Engineer: The target is the small ribosomal subunit protein bS6 from Candidatus Tremblaya phenacola, and the binder is an antibody Fv made of VH and VL. What surface does the binder cover? Here are the two starting points.
Target sequence: MNHYEIVYLMDAVNNKESASFFRELSGTVLSVGGLVHRYESWGKHILSYVIKNTPTAYYYCMNIECSCDSLIKINTKLKQNRTLLRFLIVKRKYKPTCKSVFIKALEKDNPSQDQKE
Starting binder, VH and VL: VH: EVQLQESGPGLVKPSETLSLTCTVSGFSLSSYGVSWVRQPPGKGLEWLGVMYPADYKVYNSVFKSRLTISKDNSKNQVSLKLSSVTAADTAVYYCARIEPGQNYLAYWGQGTLVTVSS VL: DIVLTQSPDSLAVSLGERATINCRASESLLLFGLNQLHWFQQKPGQPPKLLIYRASNRASGIPDRFSGSGSRTDFTLTISSLQAEDVAVYYCHQNDGFSWTFGGGTKVEIK

A model of the two together, with the target as the first chain:
């Protein structure tokens, strides 16, 4: 099991459904045997270069834990997605030190997961 | 060959706890999640809950206060417990495998009928 | 929670004729550019059988007379030429990993 950070970028149109995208990506991570440790909205930023005629993007960061084999499946899912402007997956040594409000709400049904922080 | 098989007592008394086991073969519970779905006689399908491979559980809010899902990877078993049962809990109970990355349910058990009766 | 409303509740269709089943979702099911709606067939005494995944993709071994269409909140299952073996109850289903919902079902019979 390794720690990864997924940064993904959305345009204004697709950003209207960002909560649904978060649920789908989280469900994908869970289905391949991974865990979601943190999810953050980093807000709207001006891109240093235009992507698909879009000069700005909404940035999101999801910190996950999964096996290398499971990451391949997650990466394949993200590459097949045509609505993201861009995504990047980076390996990290450690999981994040604090959880977002959204992740804390997800953990109400799974109290044993709280001890992995 | 992928198989799922539900087992448990066919008759449960009101107010008691319904206990079922889904025994799987041809795949590992460390790699695949399992969803529980029930169907009251003559009625539609009701989702109960899911056990994901990393022991992460999600319950249907309707049943959350009475429902416990657990698993034993070494025994290839996912267990369902529903407490304080009534006649409304009479149903065929199914377990189904969650397809990783896609989350649809292509493999189902045959189902087991549980009757709640005095 | 996402609600799936199927119509009609039952449908009688002559052998060889077209059957059309509708499913409406309370929220958009378009996630990552894909509609996360699935269709199942269930015959008496059998578990549900996957017919269509992600709105329009036939599952392995499903005859091409079954097709799915629709997007976001409105979806349709079509049986282009009803066969005797297609008498069953049909369910739409969605999940985003956390909310798992079935429609109420549509019973298809031969007229």
């Amino acid at each position: 099991m390794n720690h990864y950070e997924i940064v993904y970028l959305m345009d204004a149109v697709n950003n209207k459904e960002s909560a649904s995208f978060f649920r789908e990506l989280s469900g994908t991570v869970l289905s391949v045997g991974g865990l979601v440790h943190r999810y953050e909205s980093w807000g709207k930023h001006i891109l240093s270069y235009v992507i698909k005629n879009t000069p700005t993007a909404y940035y999101y960061c999801m910190n996950i834990e999964c096996s290398c084999d499971s990451l391949i499946k997650i990466n394949t899912k993200l590459k097949q997605n045509r609505t993201l402007l861009r995504f990047l997956i980076v390996k990290r040594k450690y999981k994040p030190t604090c959880k977002s409000v959204f992740i804390k709400a997800l953990e109400k049904d799974n109290p044993s997961q709280d001890q992995k922080e | 060959e992928v198989q799922l098989q539900e087992s448990g007592p066919g008759l449960v008394k009101p107010s008691e706890t319904l206990s079922l086991t889904c025994t799987v073969s041809g795949f590992s519970l460390s790699s695949y999640g399992v969803s529980w779905v029930r169907q009251p006689p003559g009625k539609g399908l009701e989702w109960l809950g899911v056990m994901y491979p990393a022991d992460y559980k999600v319950y249907n809010s309707v049943f959350k206060s009475r429902l416990t899902i657990s698993k034993d990877n070494s025994k290839n078993q996912v267990s369902l417990k529903l407490s304080s049962v009534t006649a409304a809990d009479t149903a065929v109970y199914y377990c189904a495998r969650i397809e990783p990355g896609q989350n649809y349910l292509a493999y189902w058990g045959q189902g087991t009928l549980v009757t709640v009766s005095s | 929670d996402i609600v799936l409303t199927q119509s009609p509740d039952s449908l009688a269709v002559s052998l060889g004729e077209r059957a059309t089943i509708n499913c409406r979702a309370s929220e958009s099911l378009l996630l990552f550019g894909l509609n996360q709606l699935h269709w199942f067939q269930q015959k008496p005494g059998q578990p549900p059988k996957l017919l269509i995944y992600r709105a329009s993709n036939r599952a392995s071994g499903i005859p091409d007379r079954f097709s799915g269409s629709g997007s976001r909140t409105d979806f349709t299952l079509t049986i282009s030429s009803l066969q005797a073996e297609d008498v069953a109850v049909y369910y739409c289903h969605q999940n985003d990993g956390f909310s798992w919902t079935f429609g109420g079902g549509t019973k298809v019979e031969i007229k």

Analyst: Mostly one face of a target helix and the turn that follows it. VL lies along the helix, near the target's E17, S20, F21, R23, E24 and L25. VH sits over its end and beyond, near L30, S31, V32, G33 and L35, and also reaches K77 on a second helix. So the surface mixes greasy side chains with charges of both signs. Structures and outcomes here are all computed, none measured, so read every effect on binding as a prediction. Numbering simply counts along each chain, and binder residues always carry VH or VL.

Engineer: Start with a double edit in the third VL loop, D96S with F98Y. In the starting design, VL D96 forms a salt bridge with the target's R23, and VL F98 lies against R23, S26 and L30. Does this variant make a weaker binder?

Analyst: Yes, a much weaker one, by prediction. The model finds no reliable placement for either new residue, so there are no new contacts to read. Serine has no charge to pair with R23, which may be part of the problem, but the two edits are not separated. The starting design remains the parent sequence.

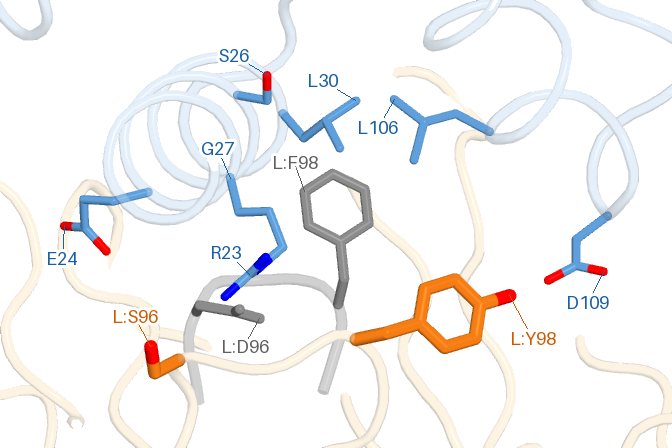
VL F98Y and D96S laid onto the earlier design's pose, near target residues R23, S26 and L30; old side chains are gray, new ones orange and the target's residues blue. Only one of the repeated predictions is pictured each time, with dashes for its possible hydrogen bonds; the description keeps to bonds found in a majority of the models.

Engineer: Between those two positions is VL G97, which only grazes the target's G27. Is G97P an upgrade?

Analyst: Yes, a predicted upgrade. VL P97 now rests against R23 and G27. Elsewhere, the side chain of VH N103 gains a hydrogen bond to the backbone of G27, while VL R72 loses its salt bridge with E17. The likely reason is size: proline offers a surface to touch where glycine has no side chain. G97P joins the parent sequence.

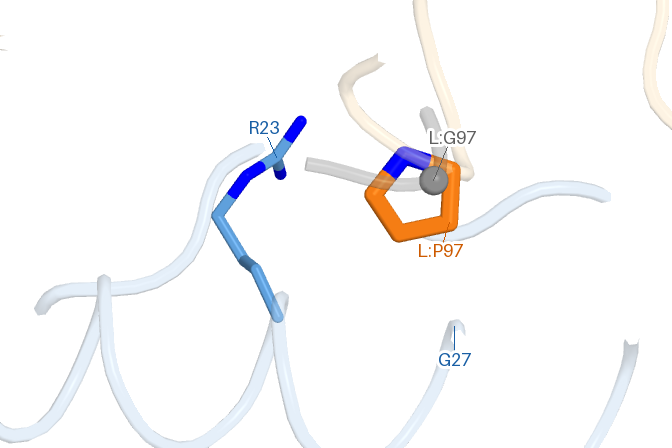
VL G97P beside target residues R23 and G27.

Engineer: In the first VL loop, Q36 has only a marginal contact with the target's E24. Is Q36R bad news for binding?

Analyst: Yes, very bad news in the predictions. No dependable position emerges for VL R36. That is surprising, since a positive side chain near E24 looks reasonable on charge alone, and the contacts don't explain the result. The parent sequence keeps VL Q36.

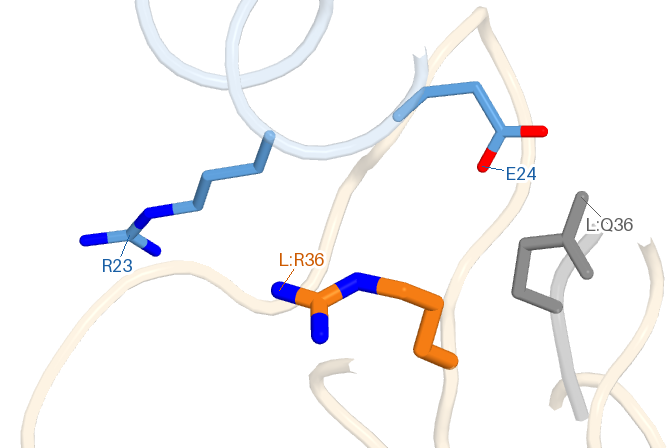
VL Q36R near target residues R23 and E24.

Engineer: Now two VH edits together, A54R and N103L. VH A54 touches the target's L35, and the side chain of VH N103 hydrogen-bonds to S31 and to the backbone of G27. Is the pair likely to be harmful?

Analyst: No, it is predicted to be beneficial. VH R54 reaches G33 and L35 and forms a salt bridge with E65. VH L103 gives up both hydrogen bonds but lies against G27 and S31, and VL P97 also picks up contact with E24. The new charge pair with E65 is a plausible contributor, though the variant can't say which edit matters more. Both enter the parent sequence.

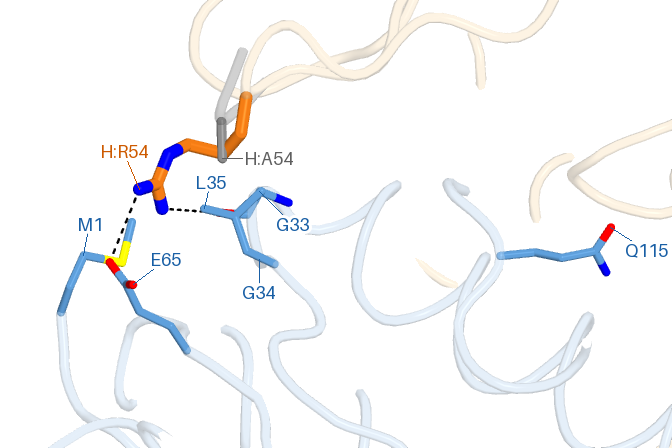
VH A54R among target residues G33, L35 and E65.

Engineer: Next, G33S and D96E, both in VL. G33 just brushes the target's N81, and D96 holds its salt bridge with R23. Tell me what this variant does to affinity.

Analyst: It leaves predicted affinity about unchanged. The side chain of VL S33 hydrogen-bonds to the backbone of R82 and touches that residue, while VL E96 keeps the salt bridge with R23 and adds some packing there. Glutamate carries the same charge as aspartate, which probably explains why that bond survives. The extra contacts bring no visible gain, and the parent sequence stays as it is.

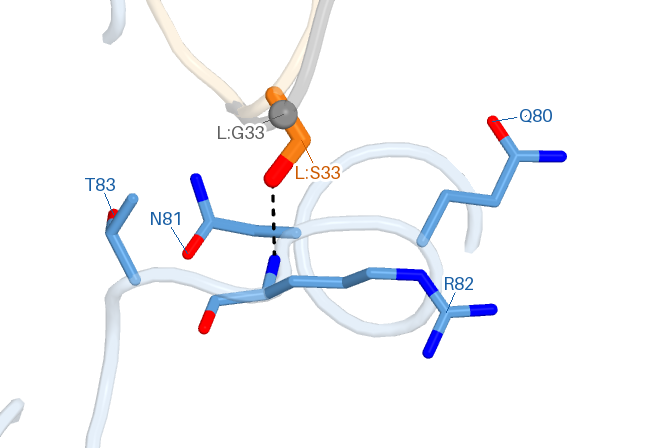
VL G33S near target residues N81 and R82.

Engineer: Two more VL edits: L34F, where the leucine has no steady contact with the target, and P97V, where the proline touches R23, E24 and G27. Does this pair weaken the binder?

Analyst: Yes, it is predicted to be far weaker. VL F34 merely skims the target's Q80. VL V97 keeps R23 and G27 but loses E24. Next door, VL F98 loses S26 and L30, while VL D96 packs more closely against R23. The lost greasy contact at L30 may contribute, but neither edit can be blamed alone. Both are dropped.

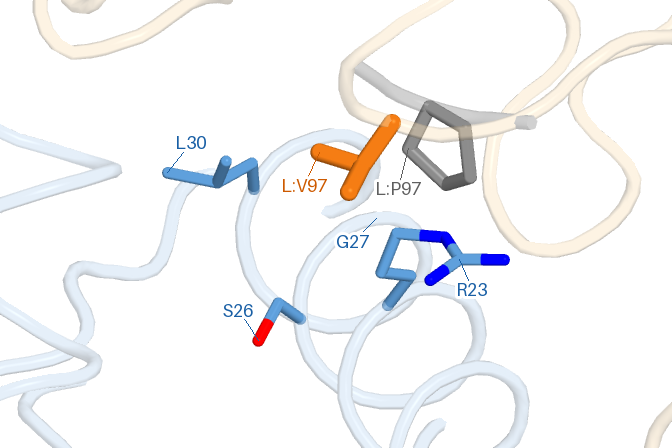
VL P97V with the old binder laid onto the new pose, near target residues R23, S26, G27 and L30.

Engineer: Here VL Q36R returns, this time with VH G101M. VH G101 hydrogen-bonds through its backbone to the target's S31 and K77, and VL Q36 still only grazes E24. Is the pair an upgrade?

Analyst: Yes, an upgrade, as modelled. VH M101 keeps those backbone bonds and lays its side chain against T28, V32, K73 and K77. VL R36 now forms a salt bridge with E24, and VL L31 gains F21. In exchange, VH Y52 and P53 lose S31, and VH P100 loses V32. Methionine's long, greasy side chain probably supplies contact that glycine could not. Why VL Q36R is tolerated here but not earlier is unclear; the parent sequence had also changed in between. Both edits are carried forward.

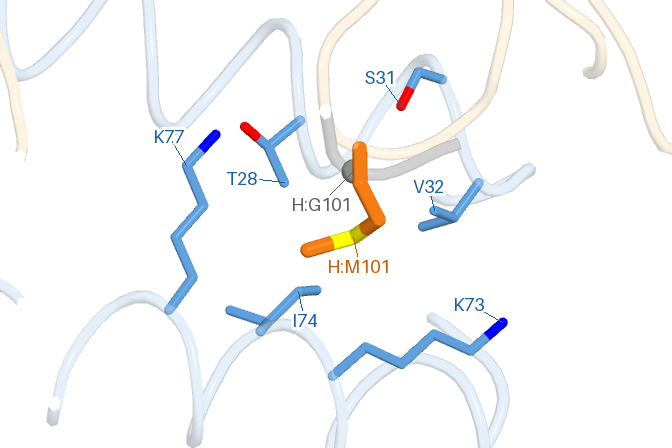
VH G101M among target residues T28, V32, K73 and K77.

Engineer: Staying in VH, take K57H with M101H. K57 has no steady contact with the target, and M101 has the contacts you just described. Is this bad news?

Analyst: Yes, bad news by prediction, though not a collapse. VH H57 still finds no steady contact. VH H101 keeps its backbone bonds to S31 and K77, adds one to T28, and still touches T28, V32 and K73, but its packing against K77 is gone. Histidine is more polar than methionine and may suit this partly greasy spot less well, if that edit is the cause. The parent sequence is unchanged.

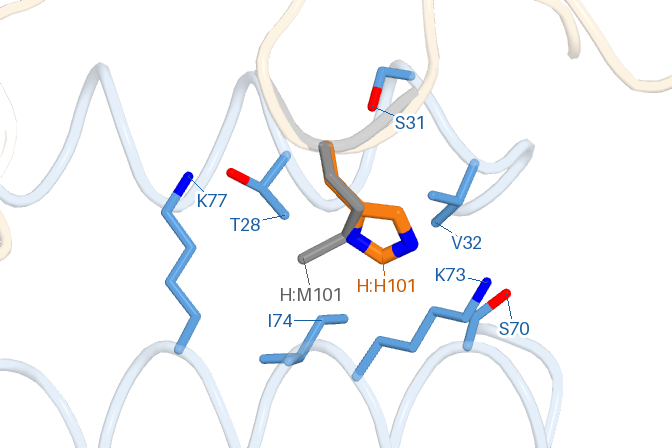
VH M101H among target residues T28, V32, K73 and K77.

Engineer: A single edit in the second VH loop: Y52R. The tyrosine lies against the target's L30. Is the change likely to be harmful?

Analyst: Yes, severely harmful in the predictions. VH R52 has no trustworthy placement. Swapping an aromatic ring for a charged side chain beside a leucine is a poor trade, and that is the likeliest reading. VH Y52 stays.

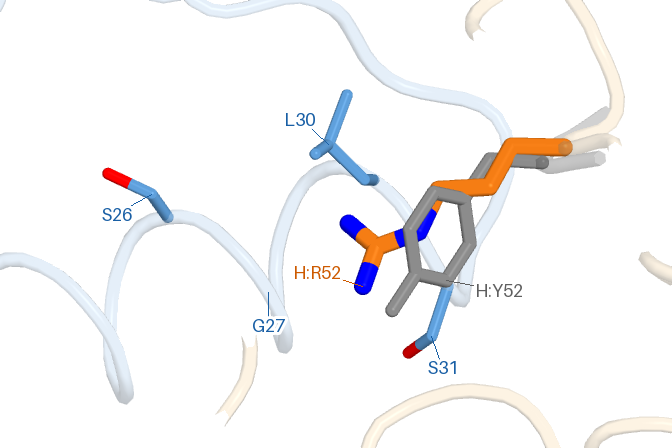
VH Y52R laid onto the earlier design's pose, near target residues L30 and S31.

Engineer: Then VH E99L with VL R36T. VH E99 has a slight contact with the target's S31, and VL R36 holds the salt bridge with E24. Tell me what that does to affinity.

Analyst: It lowers predicted affinity sharply. Neither new residue settles into a believable position. Threonine is uncharged and cannot replace the salt bridge with E24, which may matter, but VH E99L could be just as responsible. Neither edit is kept.

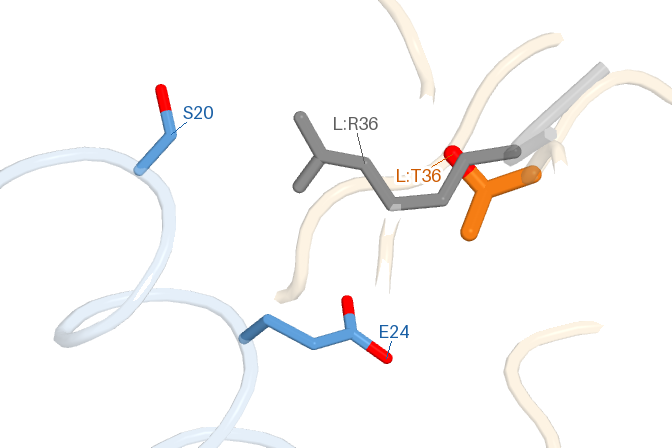
VL R36T laid onto the earlier design's pose, near target residues S20 and E24.

Engineer: Back to VL F98, on its own this time: F98L. The phenylalanine touches the target's R23, S26 and L30. Does leucine make a weaker binder?

Analyst: Yes, a weaker one, by prediction. VL L98 still meets R23 but no longer reaches S26 or L30. Leucine is greasy too, so the likely shortfall is the size of the lost ring. The parent sequence keeps VL F98.

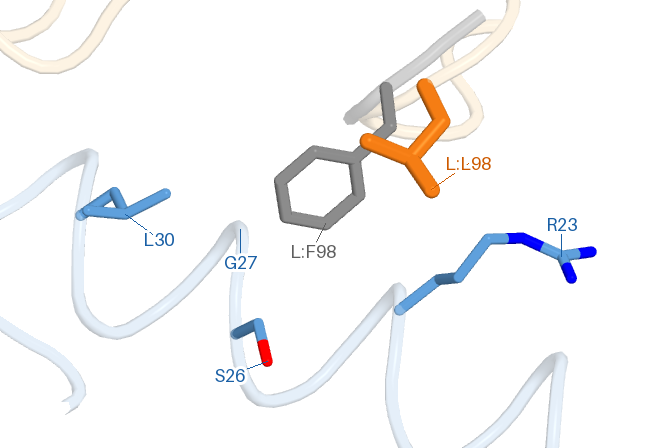
VL F98L near target residues R23, S26 and L30.

Engineer: Two VL edits around the target's E24: F32R and R36K. F32 nestles among F21, E24, L25, K77, L78 and N81, and R36 has its salt bridge with E24. Is this an upgrade?

Analyst: No, more of a sidegrade in the model. VL R32 keeps F21, K77 and N81 and forms its own salt bridge with E24, but loses L25 and L78 and puts a positive charge close to K77. VL K36 preserves the salt bridge with E24. The new charge pair may roughly offset the lost greasy contact. The parent sequence stands.

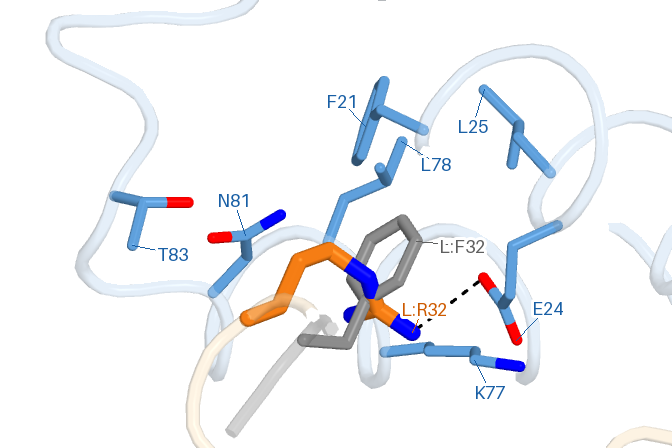
VL F32R among target residues F21, E24, L25, K77 and L78.

Engineer: Now VH V58R with VL P97L. VH V58 has no steady contact with the target, and VL P97 touches R23, E24 and G27. Is that bad news for binding?

Analyst: Yes, bad news as predicted, despite some attractive new contacts. The side chain of VH R58 forms a salt bridge with D109 and a hydrogen bond to the backbone of L106. VL L97 touches R23 and L106 but loses E24 and G27. The whole pose shifts: VH Y52 regains S31, VL E27 pairs with R23, and VL F98 trades S26 and L30 for L106. The lost contact at L30 may outweigh the gains, but the edits can't be separated. Both are set aside.

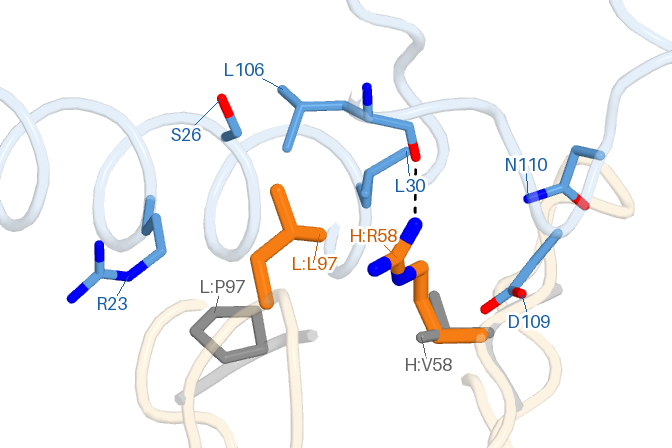
VH V58R and VL P97L with the old binder laid onto the new pose, near target residues R23, L30, L106 and D109.

Engineer: And VL F32Y with R36N? F32 sits in its greasy pocket, and R36 pairs with the target's E24. Is this likely to be harmful?

Analyst: Yes, likely harmful, according to the model. VL Y32 keeps F21, E24, K77 and N81 but loses L25 and L78. VL N36 makes a hydrogen bond to E24 in place of the salt bridge. Asparagine has no charge to offer E24, which may explain part of the drop, alongside the lost greasy contact. The parent sequence is unchanged.

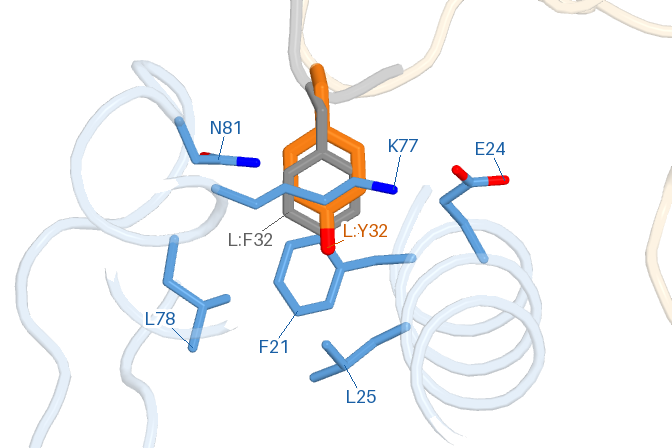
VL F32Y among target residues F21, E24, L25, K77 and L78.

Engineer: Which design is the overall best, then?

Analyst: The one carrying VH A54R, G101M and N103L with VL Q36R and G97P. It is predicted to bind far better than the starting design, though whether it binds at all is unknown.
Best design, VH and VL: VH: EVQLQESGPGLVKPSETLSLTCTVSGFSLSSYGVSWVRQPPGKGLEWLGVMYPRDYKVYNSVFKSRLTISKDNSKNQVSLKLSSVTAADTAVYYCARIEPMQLYLAYWGQGTLVTVSS VL: DIVLTQSPDSLAVSLGERATINCRASESLLLFGLNRLHWFQQKPGQPPKLLIYRASNRASGIPDRFSGSGSRTDFTLTISSLQAEDVAVYYCHQNDPFSWTFGGGTKVEIK

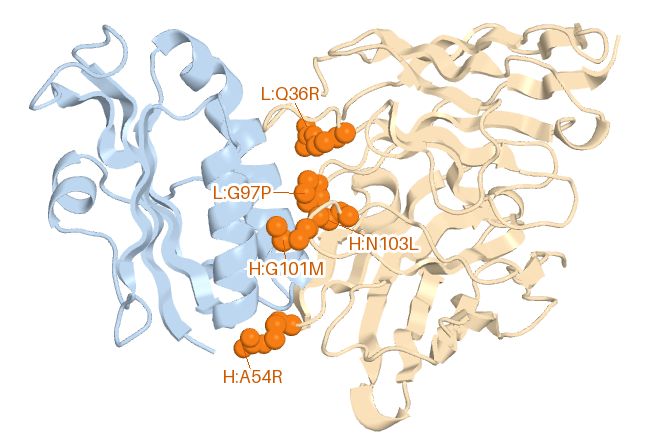
The whole complex, with the target pale blue, the binder pale orange, and the side chains that differ from the start shown as orange spheres.

Engineer: What does this target want from a binder?

Analyst: The predictions favor aromatic rings over the greasy spots. VH Y52 belongs against L30, where arginine fares very badly. VL F98 should stay phenylalanine: leucine alone is worse, and tyrosine fails in company with D96S. VL F32 suits the pocket around F21, L25 and L78; arginine there comes out even alongside R36K, while tyrosine does worse alongside R36N.

They also favor matched charges. An acid at VL 96 answers R23, and aspartate or glutamate seems to serve. A basic residue at VL 36 answers E24 in the best design, with lysine apparently tolerated, but arginine there failed in an earlier parent sequence, so context matters. VH R54 reaches E65, though its benefit was seen only together with N103L.

For shape, proline is favored at VL 97: it beats glycine in a clean comparison, and valine and leucine both appear in weaker pairs. At VH 101, a long greasy side chain such as methionine looks better than histidine, with the same caution about paired edits.

What to avoid is a charge in place of the ring at VH 52, a smaller side chain at VL 98, and trading established contacts at L30 for new ones at the target's edge. A new hydrogen bond or salt bridge is not, by itself, a sign of predicted improvement.